Designing a minibinder against a Skermanella aldolase

Tyr25, broad enough to pack against yet able to form hydrogen bonds, stood out at this site on an aldolase from Skermanella. It adjoined a helical, leucine-rich surface bordered by arginines and glutamates. All structures and binding outcomes here were predicted by computer, and none was measured.

Target sequence: MPASYDRSTIPAPEAACPFEATEGYVVARRNLLIGLWAGRRLGLSGTELETYAREIVAADRDEPGHEDVLRKLRADFKEAGCPISEPELSAQVVSCHAEASRQCAATD

Starting binder: SAAALAAELEEIREMLHRLGESLLEEMVDEYERKHGLEEERLEVFRRMERQWGRFIEETIERMIAEAAAQ

The binder met the target with two helices. Along the first, Ile12, Met15, Leu16, Leu19 and Leu23 covered the target's Leu32, Leu36, Leu49 and Val57, and Met27 rested on its Tyr25. The binder's Glu8, Arg18 and Glu26 formed salt bridges with the target's Arg40, Glu50 and Arg61, respectively. From the second helix, Trp52 and Phe55 lay against the target's Arg29 and Leu32. Each candidate carried replacements in the binder and was compared with the working design, meaning the best one up to that point.

Candidate 1. Replacing Leu16 with Tyr and Trp52 with Val left predicted binding about the same. Leu16 had packed against the target's Leu32, whereas the larger tyrosine also reached Leu33, Leu36 and Arg29, donating or accepting a hydrogen bond at the arginine. The small valine kept Trp52's contact with Arg29 but no longer reached Leu32. The binder shifted, and its Glu26 lost the salt bridge to the target's Arg61. Added bulk on one helix may have offset lost bulk on the other, but neither replacement was tested alone. Neither was kept.

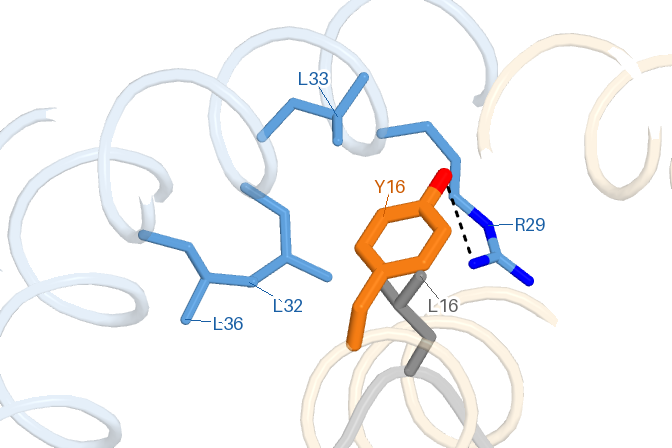
Leu16 to Tyr beside the target's Arg29, Leu32, Leu33 and Leu36, with the old side chain in gray, the new one in orange and target residues in blue. Throughout, dashed lines are the polar contacts of just the one model drawn; the text follows the consensus of the predictions, so the two can differ.

Candidate 2. Changing Glu8 to Thr was predicted to diminish binding. The glutamate, near the start of the first helix, had formed a salt bridge with the target's Arg40. Threonine, short and uncharged, found no lasting partner. A new hydrogen bond from the binder's Glu58 to the target's Gln103 apparently did not make up for the missing charge pair, and Glu8 stayed.

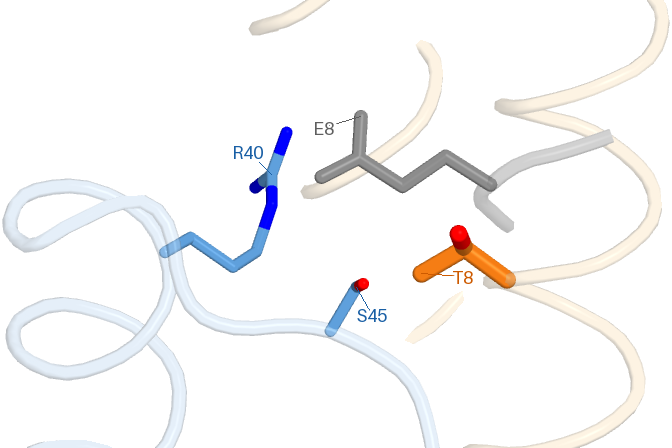
Glu8 to Thr, shown with the target's Arg40 and Ser45.

Candidate 3. Lys34 to Ile, together with Glu38 to Lys, brought no appreciable change in predicted binding. At the far end of the first helix, Lys34 had only grazed the target's Glu20, and isoleucine did no more than brush Glu20 and Ala21. Position 38, in the binder's loop, had no stable contact with either charge. Both seemed too peripheral to matter much, and the working design was unchanged.

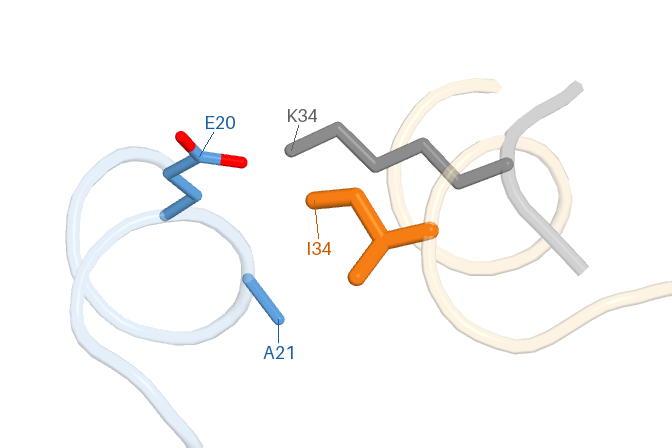
Lys34 to Ile near the target's Glu20 and Ala21.

Candidate 4. Glu8 to Arg produced a large predicted loss. The binder could no longer be placed on the target with confidence, so there were no reliable new contacts to read. A positive side chain now occupied the position that had paired with the target's Arg40, which plausibly turned attraction into repulsion. That would fit the order of the two results here: removing the negative charge was costly, and reversing it was more so. The replacement was dropped.

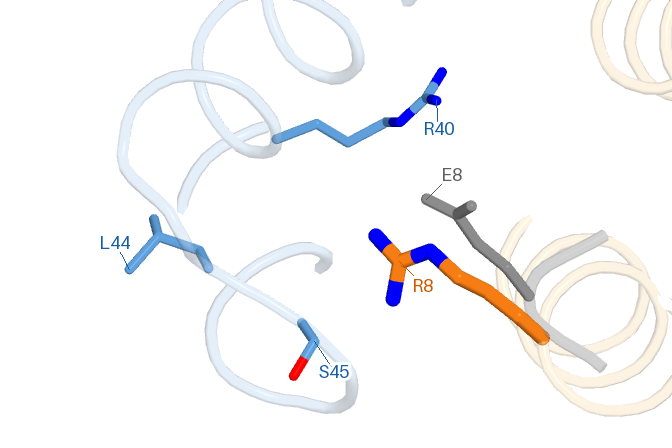
Glu8 to Arg, with the target's Arg40, Leu44 and Ser45.

Candidate 5. With Met48 changed to Val, predicted binding held roughly level. The methionine, on the second helix, had made only glancing contact with the target's Arg29. In a shifted pose, valine packed against the target's Tyr25 and Cys104, and the binder's Leu23 picked up Tyr25 and Ala28. However, the binder's Glu8 lost its bridge to Arg40 and its Leu16 left Leu32. The move appeared to trade one set of contacts for another, and Met48 was retained.

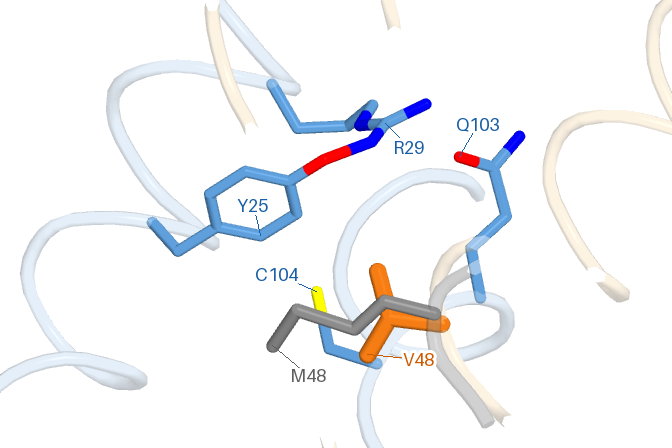
Met48 to Val among the target's Tyr25, Arg29, Gln103 and Cys104, with the old binder laid onto the new pose.

Candidate 6. Leu16 to Met was predicted to boost binding. Both side chains packed against the target's Leu32, so the local contacts alone did not explain the gain. The pose shifted, however: the binder's Arg18 gained a backbone hydrogen bond with the target's Arg54, and its Glu58 moved away from the like-charged Glu99 of the target, while its Met63 left Arg40. Methionine is unbranched and flexible, and may have let the helix settle more comfortably on the leucine surface. This candidate became the working design.

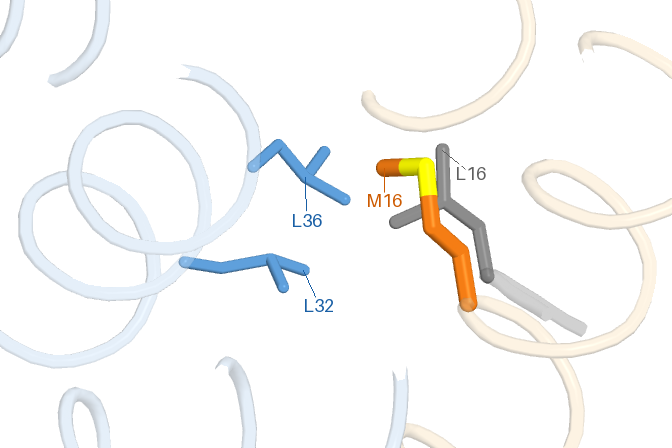
Leu16 to Met against the target's Leu32 and Leu36.

Candidate 7. A large predicted loss followed the replacement of Arg18 with Val. The arginine had supplied both the salt bridge to the target's Glu50 and the backbone hydrogen bond with its Arg54, whereas valine held no stable contact. The disruption spread along the first helix, where Leu19 and Ser22 lost the target's Arg54 and Met15 lost its Leu36. The binder's Glu11 also ended up near the like-charged Glu50. The long, positive side chain probably anchored this stretch of helix, and it was kept.

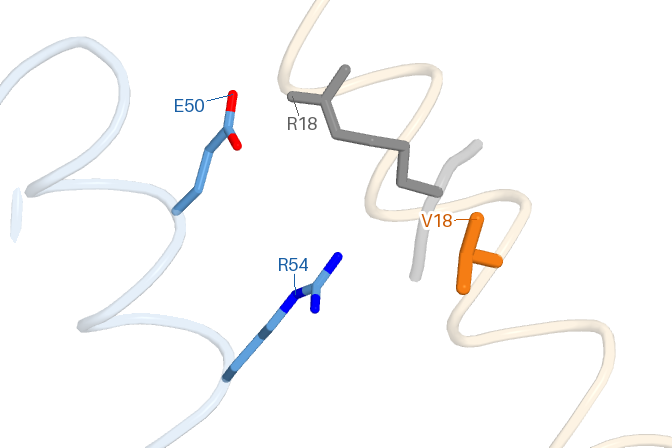
Arg18 to Val, shown with the target's Glu50 and Arg54.

Candidate 8. Glu58 to Arg gave a predicted gain. Old and new side chains alike packed against the target's Gln103, and nothing else changed detectably, so the contacts left the result unexplained. A positive charge might have suited the nearby Glu99 of the target, but the target's Arg102 was also in this region and no new salt bridge appeared. Arg58 joined Met16 in the working design.

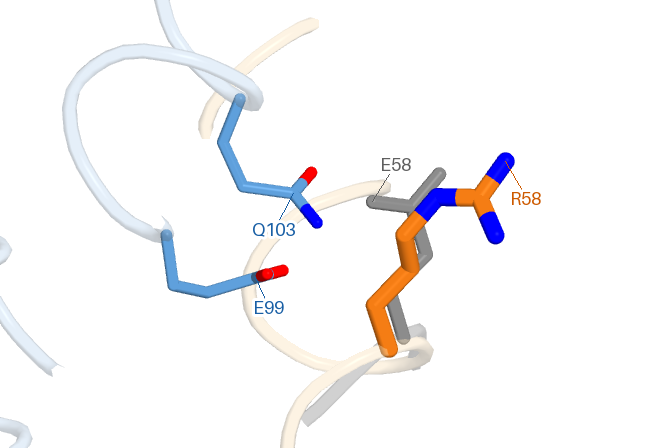
Glu58 to Arg near the target's Glu99 and Gln103.

Candidate 9. Met27 to Leu and Gln51 to Ser were together predicted to boost binding. Leucine preserved the methionine's packing on the target's Tyr25. Gln51 had merely skimmed the target's Arg29, but serine sat against Tyr25 and hydrogen-bonded to both it and the target's Glu20. As the pose shifted, the binder's Trp52 gained a backbone hydrogen bond with Tyr25, its Tyr31 met Phe19 and its Leu23 met Ala28, while Phe55 and Arg58 left the target's Gln103. A closer fit around the tyrosine was a plausible cause, though the gain could not be assigned to either replacement alone. Both were carried forward.

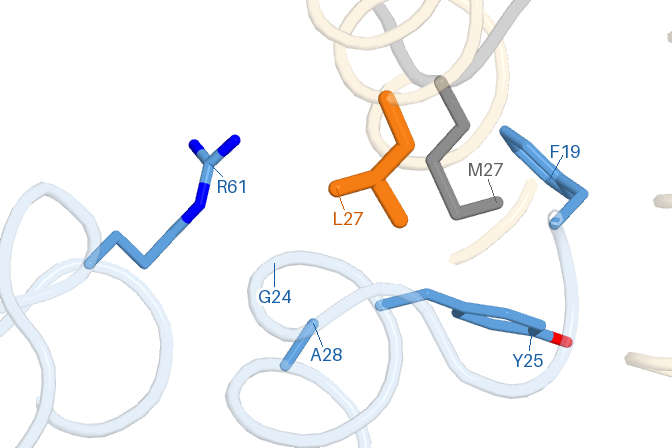
Met27 to Leu, with the target's Phe19, Gly24, Tyr25, Ala28 and Arg61.

Candidate 10. Combining Arg18 to Glu with Leu23 to Ala was predicted to diminish binding sharply. Glutamate gave up the arginine's salt bridge to the target's Glu50 and paired with the target's Arg54 instead. Alanine was too short to maintain the leucine's packing on the target's Ala28 and Val57. The binder moved, its Glu8 parting from Arg40 and its Tyr31 from Phe19 and Thr22. Either replacement could have been responsible, and the new salt bridge did not rescue the pair. Both were discarded.

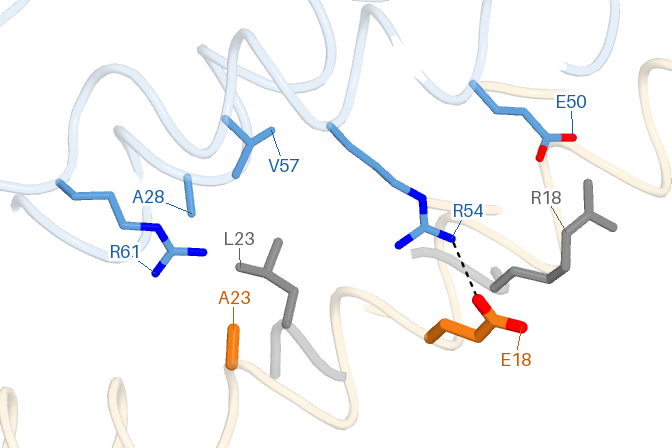
Arg18 to Glu and Leu23 to Ala, with the target's Ala28, Glu50, Arg54, Val57 and Arg61.

Candidate 11. Leu23 to Pro led to a large predicted loss. Like alanine, proline failed to hold the target's Ala28 and Val57. The pose changed, and the binder's Ser51 and Trp52 lost their hydrogen bonds with the target's Tyr25. Both results at this position were consistent with a need for a sizeable nonpolar side chain. Proline also lacks the backbone hydrogen that a helix relies on, so distortion of the first helix may have contributed. Leu23 remained.

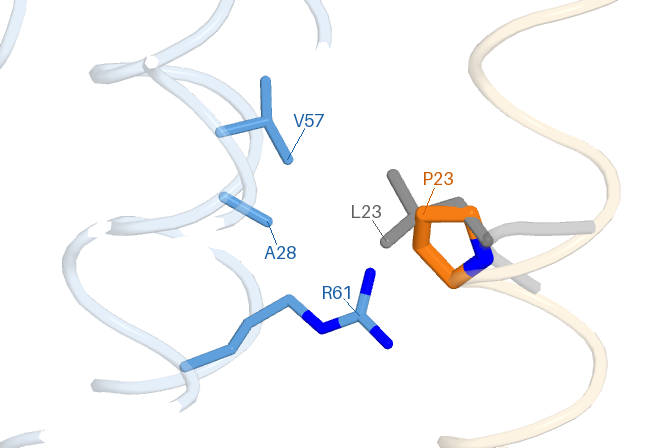
Leu23 to Pro beside the target's Ala28, Val57 and Arg61.

Candidate 12. Predicted binding was essentially unchanged by Ser22 to Glu with His35 to Asn. Serine had only a faint contact with the target's Arg54, and glutamate formed a salt bridge there. Yet the binder's Arg18 now lay near that same positive residue, its Leu23 lost Ala28 and its Phe55 lost Cys104. These changes may have cancelled the benefit of the bridge. Position 35 had no lasting contact before or after, and the pair was not adopted.

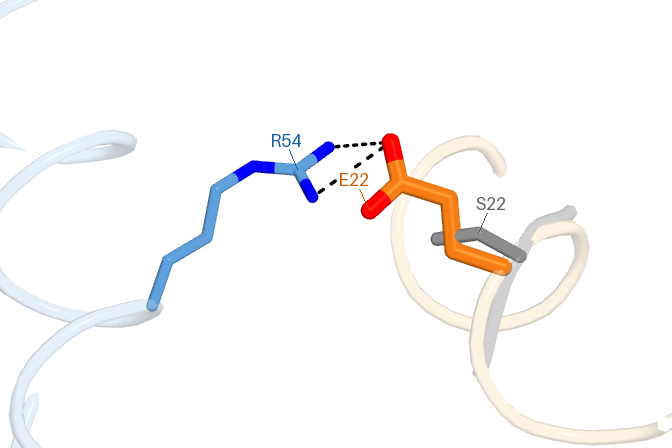
Ser22 to Glu next to the target's Arg54.

Candidate 13. Glu39 to Gly made little difference to predicted binding. Neither residue engaged the target steadily from this position in the binder's loop. Glycine removes a charge and loosens the backbone, changes that a loop outside the interface can often absorb. The working design kept Glu39.

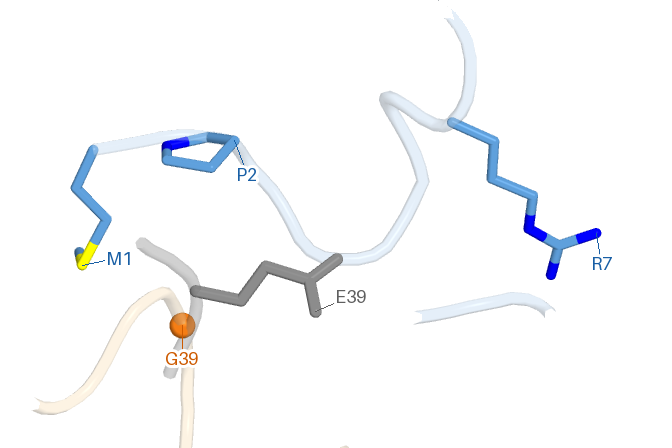
Glu39 to Gly, shown with the target's Met1, Pro2 and Arg7.

Candidate 14. His35 to Asn, this time alone, yielded neither a predicted gain nor a loss. The position, at the end of the first helix, again had no stable target contact with either side chain. This suggested that it had not been masking a benefit from Glu22 in candidate 12. His35 was left in place.

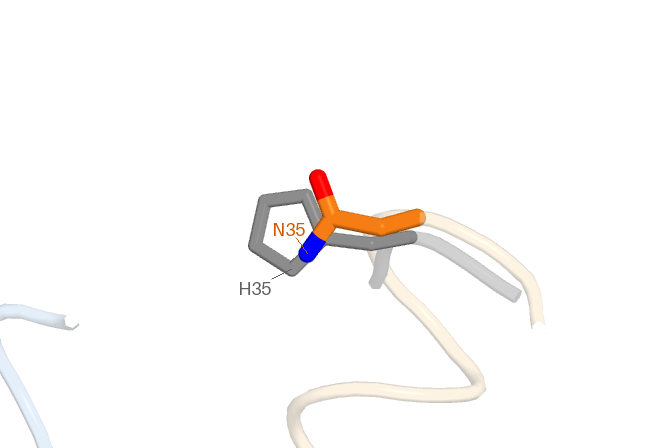
His35 to Asn, with no target residue close enough to be drawn.

Candidate 15. Replacing Phe55 with Ser was predicted to diminish binding greatly. From the second helix, the ring had packed against the target's Arg29, Leu33 and Cys104. In a shifted pose, serine hydrogen-bonded to the target's Glu99 and Gln103 instead. The first helix was disturbed too, with Ile12, Met16 and Leu23 leaving the target's Leu36, Leu32 and Val57, respectively. The new polar contacts seemed a poor substitute for a broad nonpolar surface that helped seat the whole binder, and Phe55 stayed.

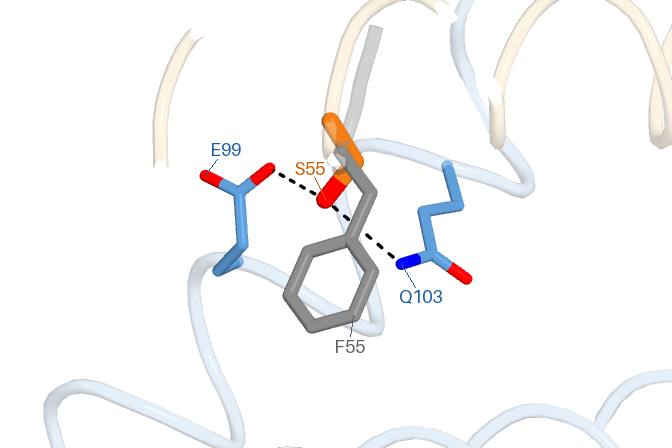
Phe55 to Ser near the target's Glu99 and Gln103, with the old binder laid onto the new pose.

Candidate 16. The binder's Arg50 was changed to Ser, and predicted binding stayed about where it was. Neither side chain had a persistent contact with the target. Elsewhere, the binder's Phe55 lost Cys104 and its Arg62 lost a salt bridge to Glu99, which suggested that those two contacts were not decisive. The replacement was not taken up.

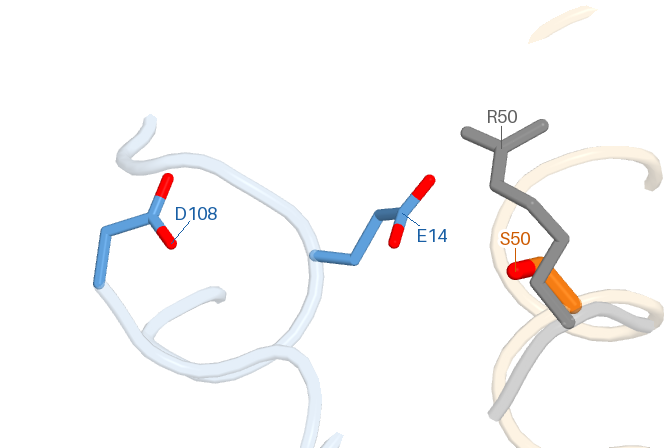
The binder's Arg50 to Ser, with the target's Glu14 and Asp108.

Candidate 17. Glu32 to Val with Ala68 to Glu had no clear effect on predicted binding. Neither position, one on each helix, held a steady contact before or after. The binder's own Arg54 gained a salt bridge to the target's Glu20 and its Arg47 met Phe19, while its Phe55 lost Cys104. These small rearrangements brought no evident advantage, so the working design stood.

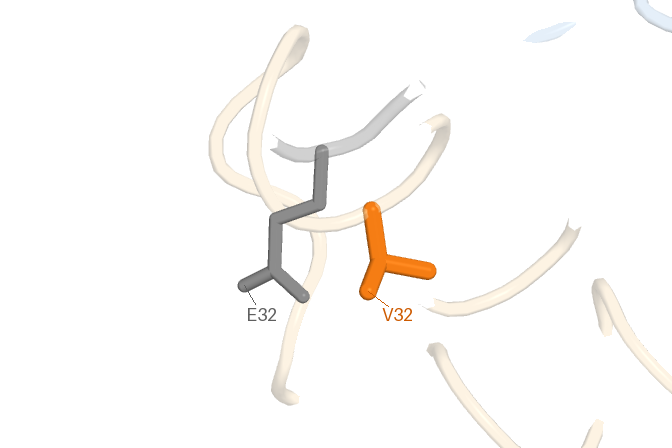
Glu32 to Val, with no target residue near enough to be drawn.

The best design overall was candidate 9, which carried Leu16 to Met, Met27 to Leu, Gln51 to Ser and Glu58 to Arg. It showed a large predicted gain over the starting binder, and its interface was modelled with confidence.

Final sequence: SAAALAAELEEIREMMHRLGESLLEELVDEYERKHGLEEERLEVFRRMERSWGRFIERTIERMIAEAAAQ

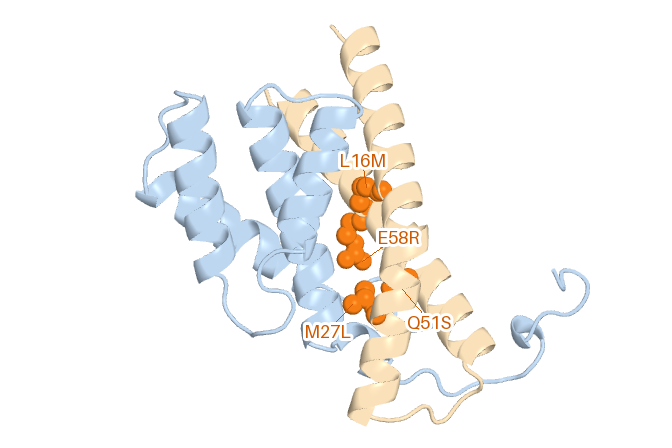
The final complex, with the target in pale blue, the binder in pale orange and the side chains that differ from the start as orange spheres.

The predictions favored a nonpolar core flanked by complementary charges. The core called for a flexible methionine at binder position 16 over the target's Leu32 and Leu36, leucine at 23 against Ala28 and Val57, and a large ring at 55 against Arg29 and Leu33. The flanks called for an acid at 8 facing the target's Arg40 and arginine at 18 facing Glu50. Around the target's Tyr25, the favored pair was leucine at 27 and a small hydrogen-bonding serine at 51. Arginine was preferred to glutamate at 58, for reasons that remained unclear.

The changes to avoid, according to the predictions, were removing or reversing the charges at 8 and 18, shrinking the side chains at 23 and 55, and putting proline in the middle of the first helix. New salt bridges or hydrogen bonds did not compensate where core packing was lost. The replacements tried at binder positions 32, 34, 35, 38, 39, 50 and 68 were tolerated but offered no predicted gain.